# An antibody Fv against an actinomycete protein

The starting design was an antibody Fv modelled against a protein often found in actinomycetes clustered with signal peptidase and/or RNaseHII, possibly one domain of it.

Target: MSAEDLEKYETEMELQLYREYRDVVGLFSYVIETERRFYLANEYKIEVRNTADGEVFFELSLRDAWVWDMFRPARFVKNVRVVTFKDVNVEELTKAEL

Starting design: VH: QVQLQESGPGLVKPSETLSLTCTVSGGSISSGFNDWGWIRQPPGKGLEWIGSIYSSGRTYYNPSLKSRVTISVDTSKNQFSLKMNSMTAADTAVYYCARELFSFGDSDETFDDDALDYWGQGTLVTVSS VL: QSALTQPPSVSGAPGQRVAISCTGSSAIFGGGMGIHWYQQLPRTAPKLLIYGNRNRPSGVPDRFSGSQSGTSASLVITGLQPEDEADYFCQSLYTGTVAEVFGTGTKVTVL

A model of the two together, with the target as the first chain:
Amino acid sequence: MSAEDLEKYETEMELQLYREYRDVVGLFSYVIETERRFYLANEYKIEVRNTADGEVFFELSLRDAWVWDMFRPARFVKNVRVVTFKDVNVEELTKAEL
Amino acid sequence: QVQLQESGPGLVKPSETLSLTCTVSGGSISSGFNDWGWIRQPPGKGLEWIGSIYSSGRTYYNPSLKSRVTISVDTSKNQFSLKMNSMTAADTAVYYCARELFSFGDSDETFDDDALDYWGQGTLVTVSS
Amino acid sequence: QSALTQPPSVSGAPGQRVAISCTGSSAIFGGGMGIHWYQQLPRTAPKLLIYGNRNRPSGVPDRFSGSQSGTSASLVITGLQPEDEADYFCQSLYTGTVAEVFGTGTKVTVL
Repeated sequence: MSAEDLEKYETEMELQLYREYRDVVGLFSYVIETERRFYLANEYKIEVRNTADGEVFFELSLRDAWVWDMFRPARFVKNVRVVTFKDVNVEELTKAEL
Repeated sequence: QVQLQESGPGLVKPSETLSLTCTVSGGSISSGFNDWGWIRQPPGKGLEWIGSIYSSGRTYYNPSLKSRVTISVDTSKNQFSLKMNSMTAADTAVYYCARELFSFGDSDETFDDDALDYWGQGTLVTVSS
Repeated sequence: QSALTQPPSVSGAPGQRVAISCTGSSAIFGGGMGIHWYQQLPRTAPKLLIYGNRNRPSGVPDRFSGSQSGTSASLVITGLQPEDEADYFCQSLYTGTVAEVFGTGTKVTVL
């Protein structure tokens, strides 16, 4: 597989991911961004923790979520737990009304 | 401390419907990031997961039982319930309710990894004529 | 048949080490999900013993330890005591379906 073939394949996967995102984003209340990736979720919780050496880190819990990952076969998930030493950003969305 | 207690009949006739209720005390069924599950154990045998419910009413069922199981939640009574249709002798078991706590795995990112941290005492259900 | 297989029984004298295996397919172990362990004393409900492969809840002695590698997980009891005589079950999920599955169970006998 050439480098051009691989790049085209990944571009098509990114388009598919964006189309899925566009189709589902209105179903969620929050966008949550970490250093690893972003998520859509309907519930979240952030807890502040310390290591034994006193360094601060965050435990993020998400429920009813969707994962921005073009290589993941199942992007809807019931639960996500993330541990990070970096900031977590949360933005509230206008959820689609029925 | 969260405590769970099963209630319901100990005897069910073949082909009838089992109906059990789990009452949660020492905590609210609608708070936190917990699921609520039903598990059974035939006498002298292993554990079988029946299904689980999230406080919003979303359910997940064992595929082998899904066609005859309904789990529901009543947040005003702090209870969740199990209905299982078409009972047979093979359904004779101790039935447990449990809290499913979303647990942290070995990774800095974990998906769908629940542990059963509180269990009821269990109730024996016998299916007999 | 359960997708998680355990030996039916293991035994040891007080003070000895016993190990309980829990083996399955990549449909369970390939998803990065934790293996949980439960202790069931005679005629009682199961109790969470180990979660997420190796974590002990508060009150569980450090002589209980867990590990996971490949398609196998292990519960180890060191310094075996008479009160450790019980049934032990592993548990996890099928990848992608969120269907929970328990191991076949292991009876530990203290000689």

Structures and binding effects here are model predictions, not experimental findings. H: and L: mark the antibody's heavy and light chains, unprefixed residues are the target's, and numbering is sequential along each chain.

CDR-H3 ran beside the target strand from Asn79 to Val83, hydrogen-bonding backbone to backbone, while its acidic side chains met Arg36, Arg37 and Lys78. CDR-H1 and CDR-H2 gathered around Arg63, and CDR-L3 reached Lys78. Each design was compared with the parent sequence, the best so far.

## Around Arg63 and Lys78

When it came to H:Tyr54Phe with L:Val98Leu, predicted binding got better. In CDR-H2, position 54 gave up its hydrogen bond to Arg63, but the ring stayed against that residue and added Asp64 and Lys78. The longer leucine in CDR-L3 reached Val77 as well as Lys78. Elsewhere, H:Asn34 gained a backbone hydrogen bond to Arg63, H:Ser56 a hydrogen bond to Glu43, and L:Glu100 a salt bridge to Lys78. Closer nonpolar contact may have helped, though neither change was isolated. Both entered the parent sequence.

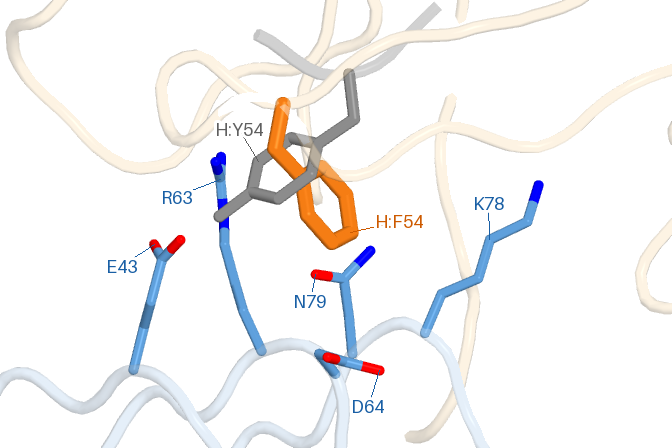
H:Tyr54Phe near Arg63, Asp64 and Lys78, with the old side chain gray, the new one orange and target residues blue. Here and below, any dashes link polar atoms that lie close in one sampled model; the text goes by what most predictions agree on, which may be fewer bonds.

## The CDR-H3 and CDR-H1 loops

The model suggested that H:Gly105Thr with H:Phe111Leu left affinity far lower than before. H:Gly105 had only grazed Arg81, whereas H:Phe111 had nestled among Val67, Arg72, Val77 and Val80. The variant could not be placed reliably. Leucine may have underfilled that largely nonpolar patch, or threonine may have restricted the loop.

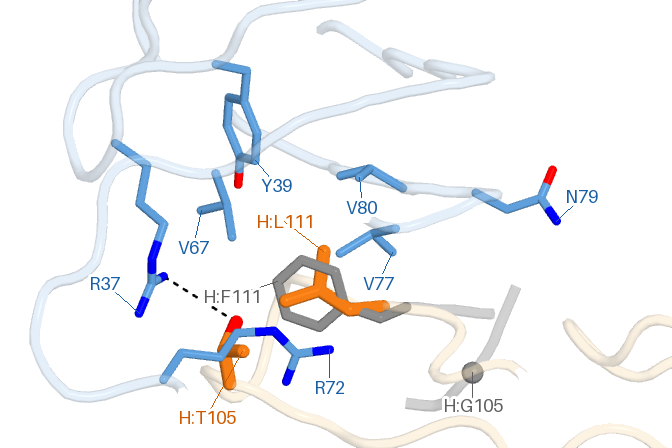
H:Phe111Leu and H:Gly105Thr, with Val67, Arg72, Val77 and Val80.

H:Gly32Arg with H:Asp35Asn was expected to weaken binding greatly. Its binding mode was uncertain, but the old contacts suggested an electrostatic cost. The arginine added positive charge where glycine had skirted Lys45 and Arg63, and the asparagine removed the charge that had paired with Arg63.

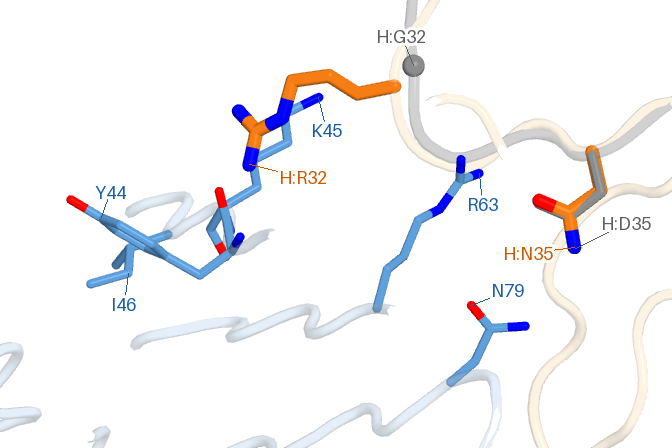
H:Gly32Arg and H:Asp35Asn near Lys45 and Arg63, with the variant laid onto the earlier pose.

With H:Phe102Val and H:Glu109Asp, predicted binding got worse. The ring at 102 had covered Asn79, Val80 and Arg81, while the smaller valine made no lasting contact. Aspartate kept the salt bridges to Arg36 and Arg37 and the hydrogen bond to Tyr39, and now leaned on Val82. The pose shifted, and H:Phe33 and H:Asn34 lost contacts with Arg63. The missing ring was a plausible cause, although the shorter acid could also have moved the loop.

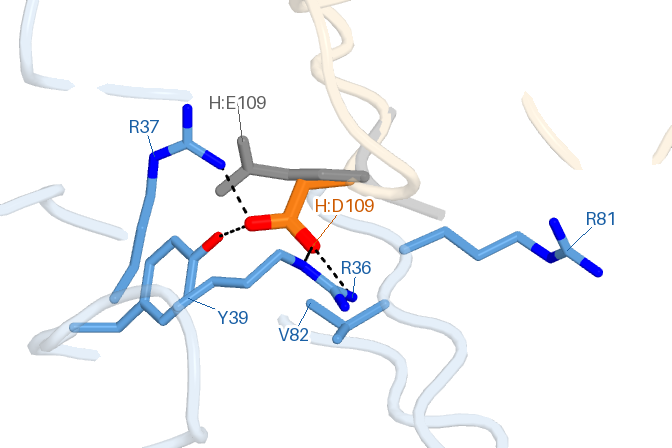
H:Glu109Asp beside Arg36, Arg37, Tyr39 and Val82.

Modelled affinity fell far below the parent's with H:Ser107Arg and H:Phe111His, and no dependable pose emerged. The serine had made no stable contact. Histidine is smaller and more polar than phenylalanine, so it probably suited the valines around position 111 poorly, while arginine added positive charge to a loop facing a basic surface.

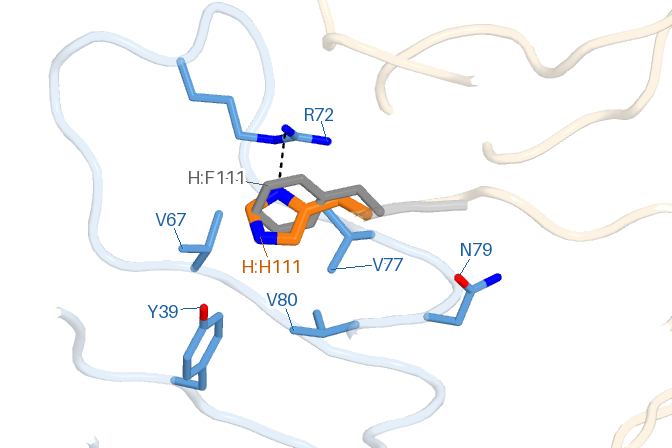
H:Phe111His among Val67, Arg72, Val77 and Val80.

H:Asn34Asp with H:Thr110Leu was expected to weaken binding sharply. Both original residues had made backbone hydrogen bonds, H:Asn34 to Arg63 and H:Thr110 to Arg81. Such bonds can survive a side-chain swap, so these contacts did not explain the result, and the new complex was too uncertain to interpret.

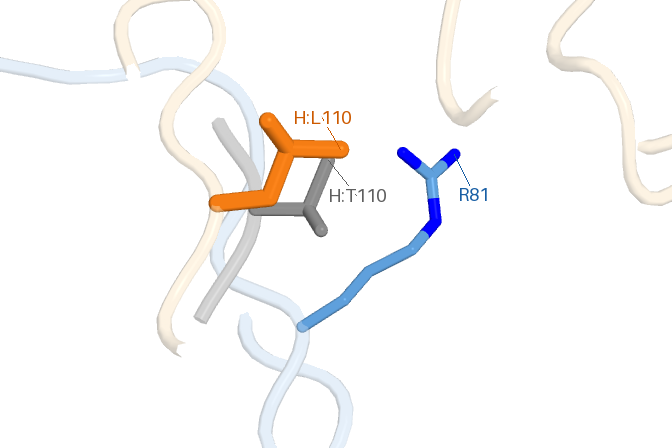
H:Thr110Leu next to Arg81.

As for H:Phe33Ile with H:Glu109His, predicted binding got much worse, leaving no trustworthy pose. H:Phe33 had spread across Tyr44, Lys45, Ser61, Leu62 and Arg63, a surface that branched isoleucine might cover less well. Histidine at 109 removed the negative charge that had engaged Arg36 and Arg37.

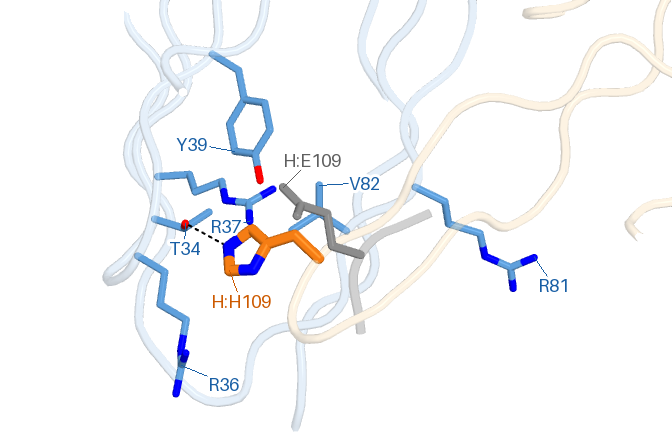
H:Glu109His near Arg36, Arg37 and Tyr39.

## CDR-H2 beside Asp64

The model put affinity far lower for H:Phe54Lys with H:Arg58Lys and could not settle on a binding mode. Lysine at 54 replaced a ring lying against Arg63, Asp64 and Lys78, possibly inviting repulsion from the basic residues. At 58, lysine kept the charge but lacked the broad guanidinium group that had paired with Asp64.

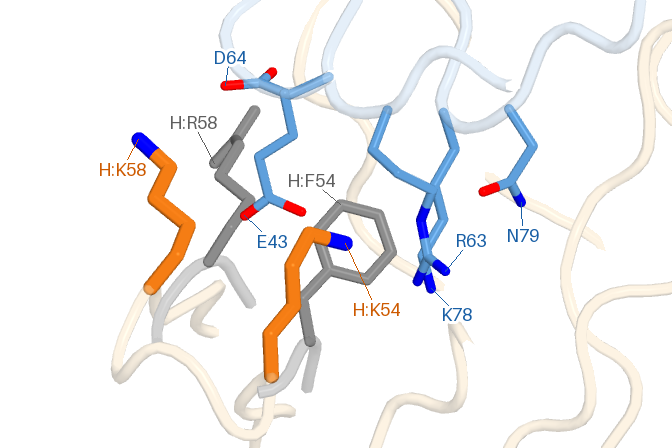
H:Phe54Lys and H:Arg58Lys near Arg63, Asp64 and Lys78.

## The Arg81 and Arg36 side

H:Phe104Asp with L:Gly31Tyr was expected to weaken binding. H:Phe104 had rested on Arg81, and aspartate, despite its complementary charge, held no persistent contact. In CDR-L1, glycine had brushed Arg72, and tyrosine only skimmed Glu20, Asp23, Trp66 and Phe76. Contacts from H:Asn34 to Arg63, H:Phe54 to Lys78 and H:Ser56 to Glu43 also disappeared, suggesting that the disturbance spread.

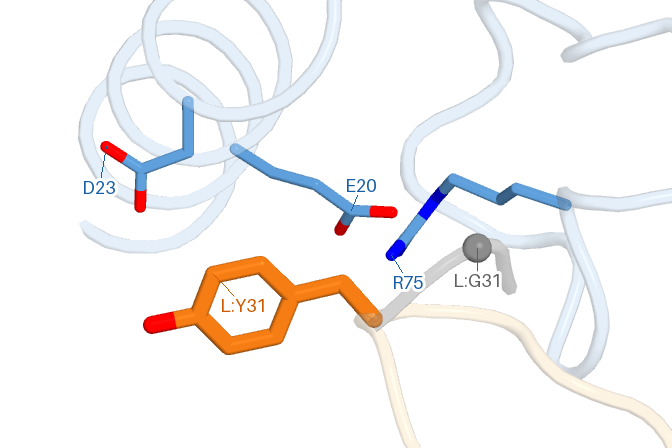
L:Gly31Tyr near Glu20 and Asp23, with the old binder laid onto the new pose.

When it came to H:Phe104Tyr with H:Glu109Asp, predicted binding got far worse, and the Fv had no convincing placement. One change added a hydroxyl to the ring on Arg81, and the other shortened the acid facing Arg36 and Arg37. Aspartate had kept those salt bridges in an earlier design, so the contacts offered no clear reason for so large a drop.

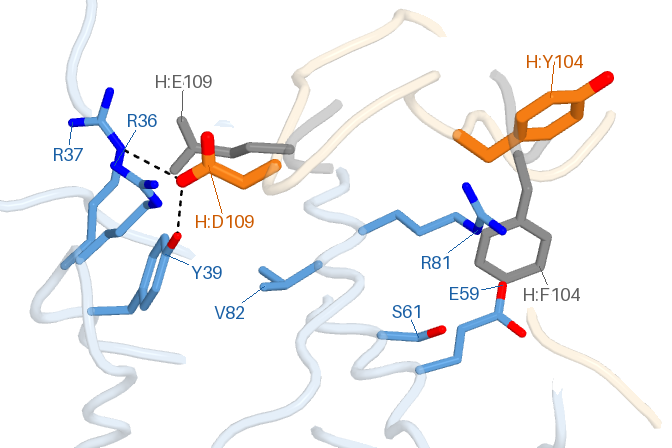
H:Glu109Asp and H:Phe104Tyr, with Arg36, Arg37, Glu59 and Arg81.

The model suggested that H:Asp108Tyr with L:Thr95Ala left affinity higher than before. Tyrosine traded the salt bridge to Arg36 for close contact with Arg36 and Val83, keeping the backbone hydrogen bond to Val83. A ring can lie against both arginine and valine, which may have outweighed the lost charge pair. In CDR-L3, position 95 remained peripheral, brushing Ala74 and now Phe76. The changes were not tested apart, and both joined the parent sequence.

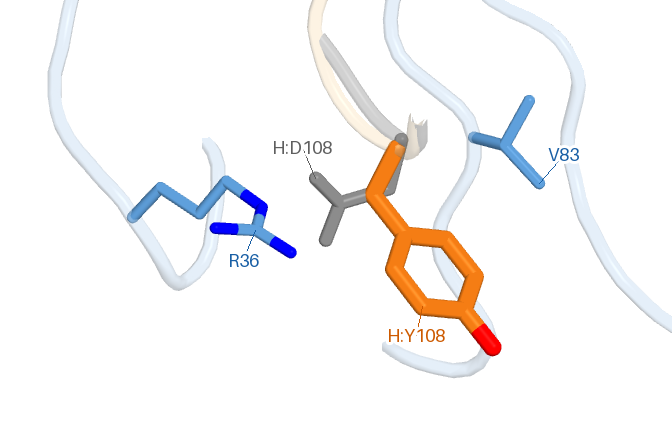
H:Asp108Tyr beside Arg36 and Val83.

## The Val80 patch and the Asn79 edge

H:Phe33Trp with H:Phe111Leu was expected to weaken binding greatly. Tryptophan preserved the contacts of H:Phe33, including the backbone hydrogen bond to Arg63. Leucine kept Val67, Arg72 and Val80 but lost Val77, and H:Phe104 lost a contact it now had with Glu59. Poorer filling at 111 was a likely contributor, though a cost from tryptophan could not be excluded.

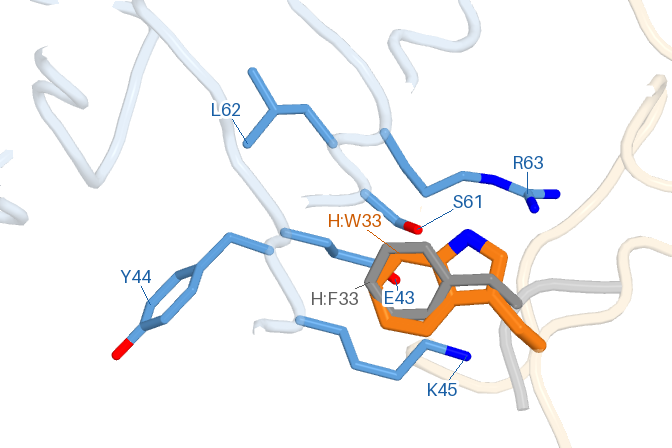
H:Phe33Trp against Glu43, Tyr44, Lys45 and Arg63.

With H:Phe102Leu and H:Phe111Leu, predicted binding got much worse. Leucine at 102 kept Asn79 and Arg81, adding Val80 and a backbone hydrogen bond to Arg81, but lost the parent's contacts with Ser61 and Arg63. Leucine at 111 let go of Val67 and Val77. H:Phe54 gained Glu43, which apparently did not make up for the missing rings.

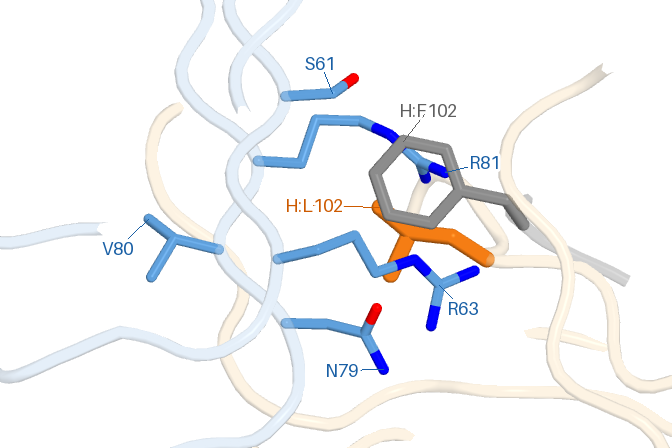
H:Phe102Leu near Ser61, Arg63, Asn79 and Arg81.

Computed affinity dropped steeply with H:Phe104Asp and H:Asp114Gln, and the pose was unresolved. The first change removed the ring lying against Glu59 and Arg81, possibly setting acid against acid. The second neutralized a side chain that by now formed a salt bridge with Arg63 and a hydrogen bond with Asn79.

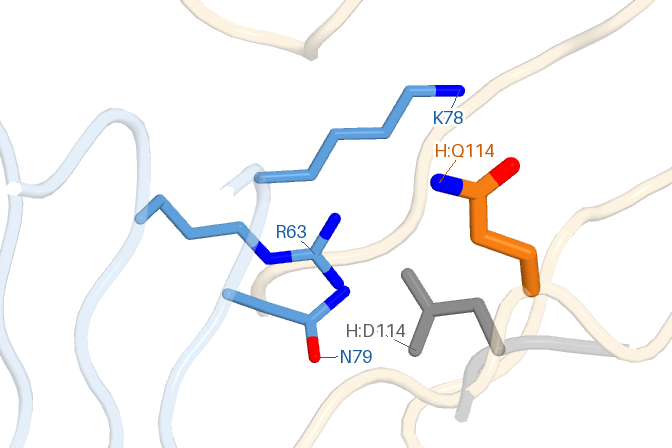
H:Asp114Gln near Arg63, Lys78 and Asn79, with the variant laid onto the earlier pose.

H:Phe111Leu with H:Asp114Leu was also expected to weaken binding severely. Leucine at 111 again retained only Arg72 and Val80. At 114, the polar links to Arg63 and Asn79 gave way to simple contact with Lys78, and H:Phe102 lost Ser61. Both shape and charge complementarity seemed to suffer.

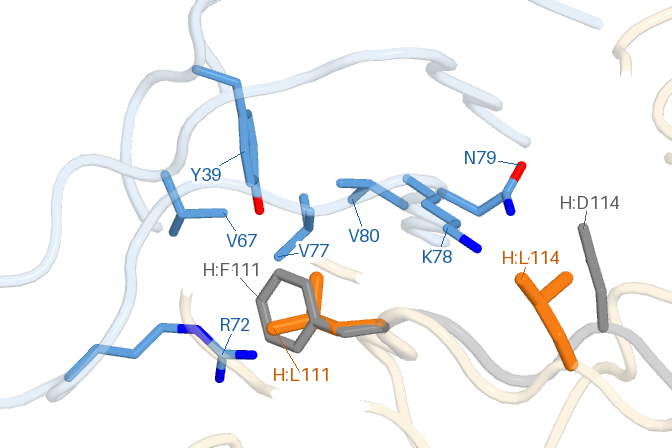
H:Phe111Leu and H:Asp114Leu, with Val67, Val77, Lys78, Asn79 and Val80.

## CDR-H2 beside Arg63 and Lys78

For H:Phe54Val with H:Tyr60Asn, predicted binding got far worse, with no credible pose. The original rings had lain against Arg63 and Lys78, respectively. The smaller replacements probably offered too little surface to those long side chains.

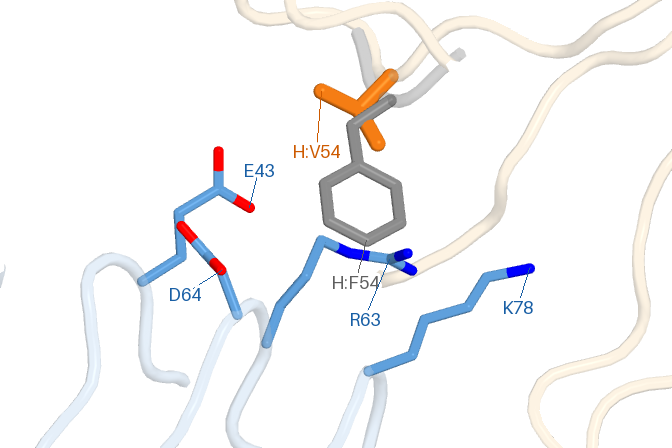
H:Phe54Val near Arg63 and Lys78.

## What the target asks of a binder

The best design carried H:Tyr54Phe, H:Asp108Tyr, L:Thr95Ala and L:Val98Leu. Its predicted binding was far better than the start's, with moderate confidence in the interface.

Final design: VH: QVQLQESGPGLVKPSETLSLTCTVSGGSISSGFNDWGWIRQPPGKGLEWIGSIFSSGRTYYNPSLKSRVTISVDTSKNQFSLKMNSMTAADTAVYYCARELFSFGDSYETFDDDALDYWGQGTLVTVSS VL: QSALTQPPSVSGAPGQRVAISCTGSSAIFGGGMGIHWYQQLPRTAPKLLIYGNRNRPSGVPDRFSGSQSGTSASLVITGLQPEDEADYFCQSLYAGTLAEVFGTGTKVTVL

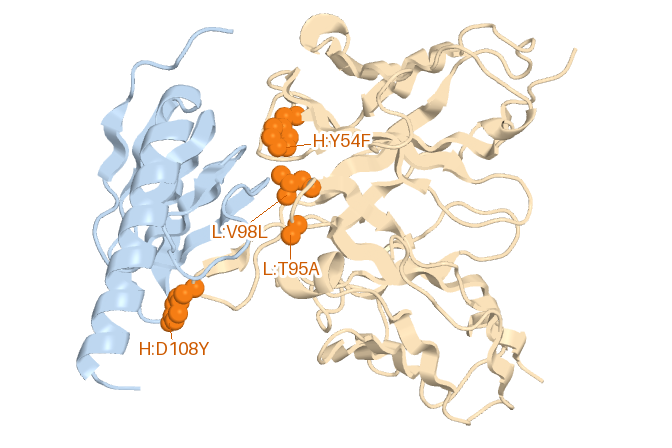
The final complex, with the target pale blue, the binder pale orange and side chains differing from the start as orange spheres.

Because changes came in pairs, preferences at single positions remained inferences. The predictions favored a CDR-H3 paired with the Asn79 to Val83 strand and supported by aromatic side chains. These were H:Phe111 among Val67, Arg72, Val77 and Val80, H:Phe102 and H:Phe104 at Arg81, and H:Tyr108 at Arg36 and Val83. Around Arg63 and Lys78, they favored the rings of H:Phe33, H:Phe54 and H:Tyr60, along with nonpolar L:Leu98.

They also favored keeping complementary charges: H:Asp35 and H:Asp114 for Arg63, H:Glu109 for Arg37, L:Glu100 for Lys78, and H:Arg58 for Asp64. They argued against shrinking the rings, especially H:Phe111, against neutralizing the acids at H:35, H:109 and H:114, and against adding positive charge near this largely basic surface.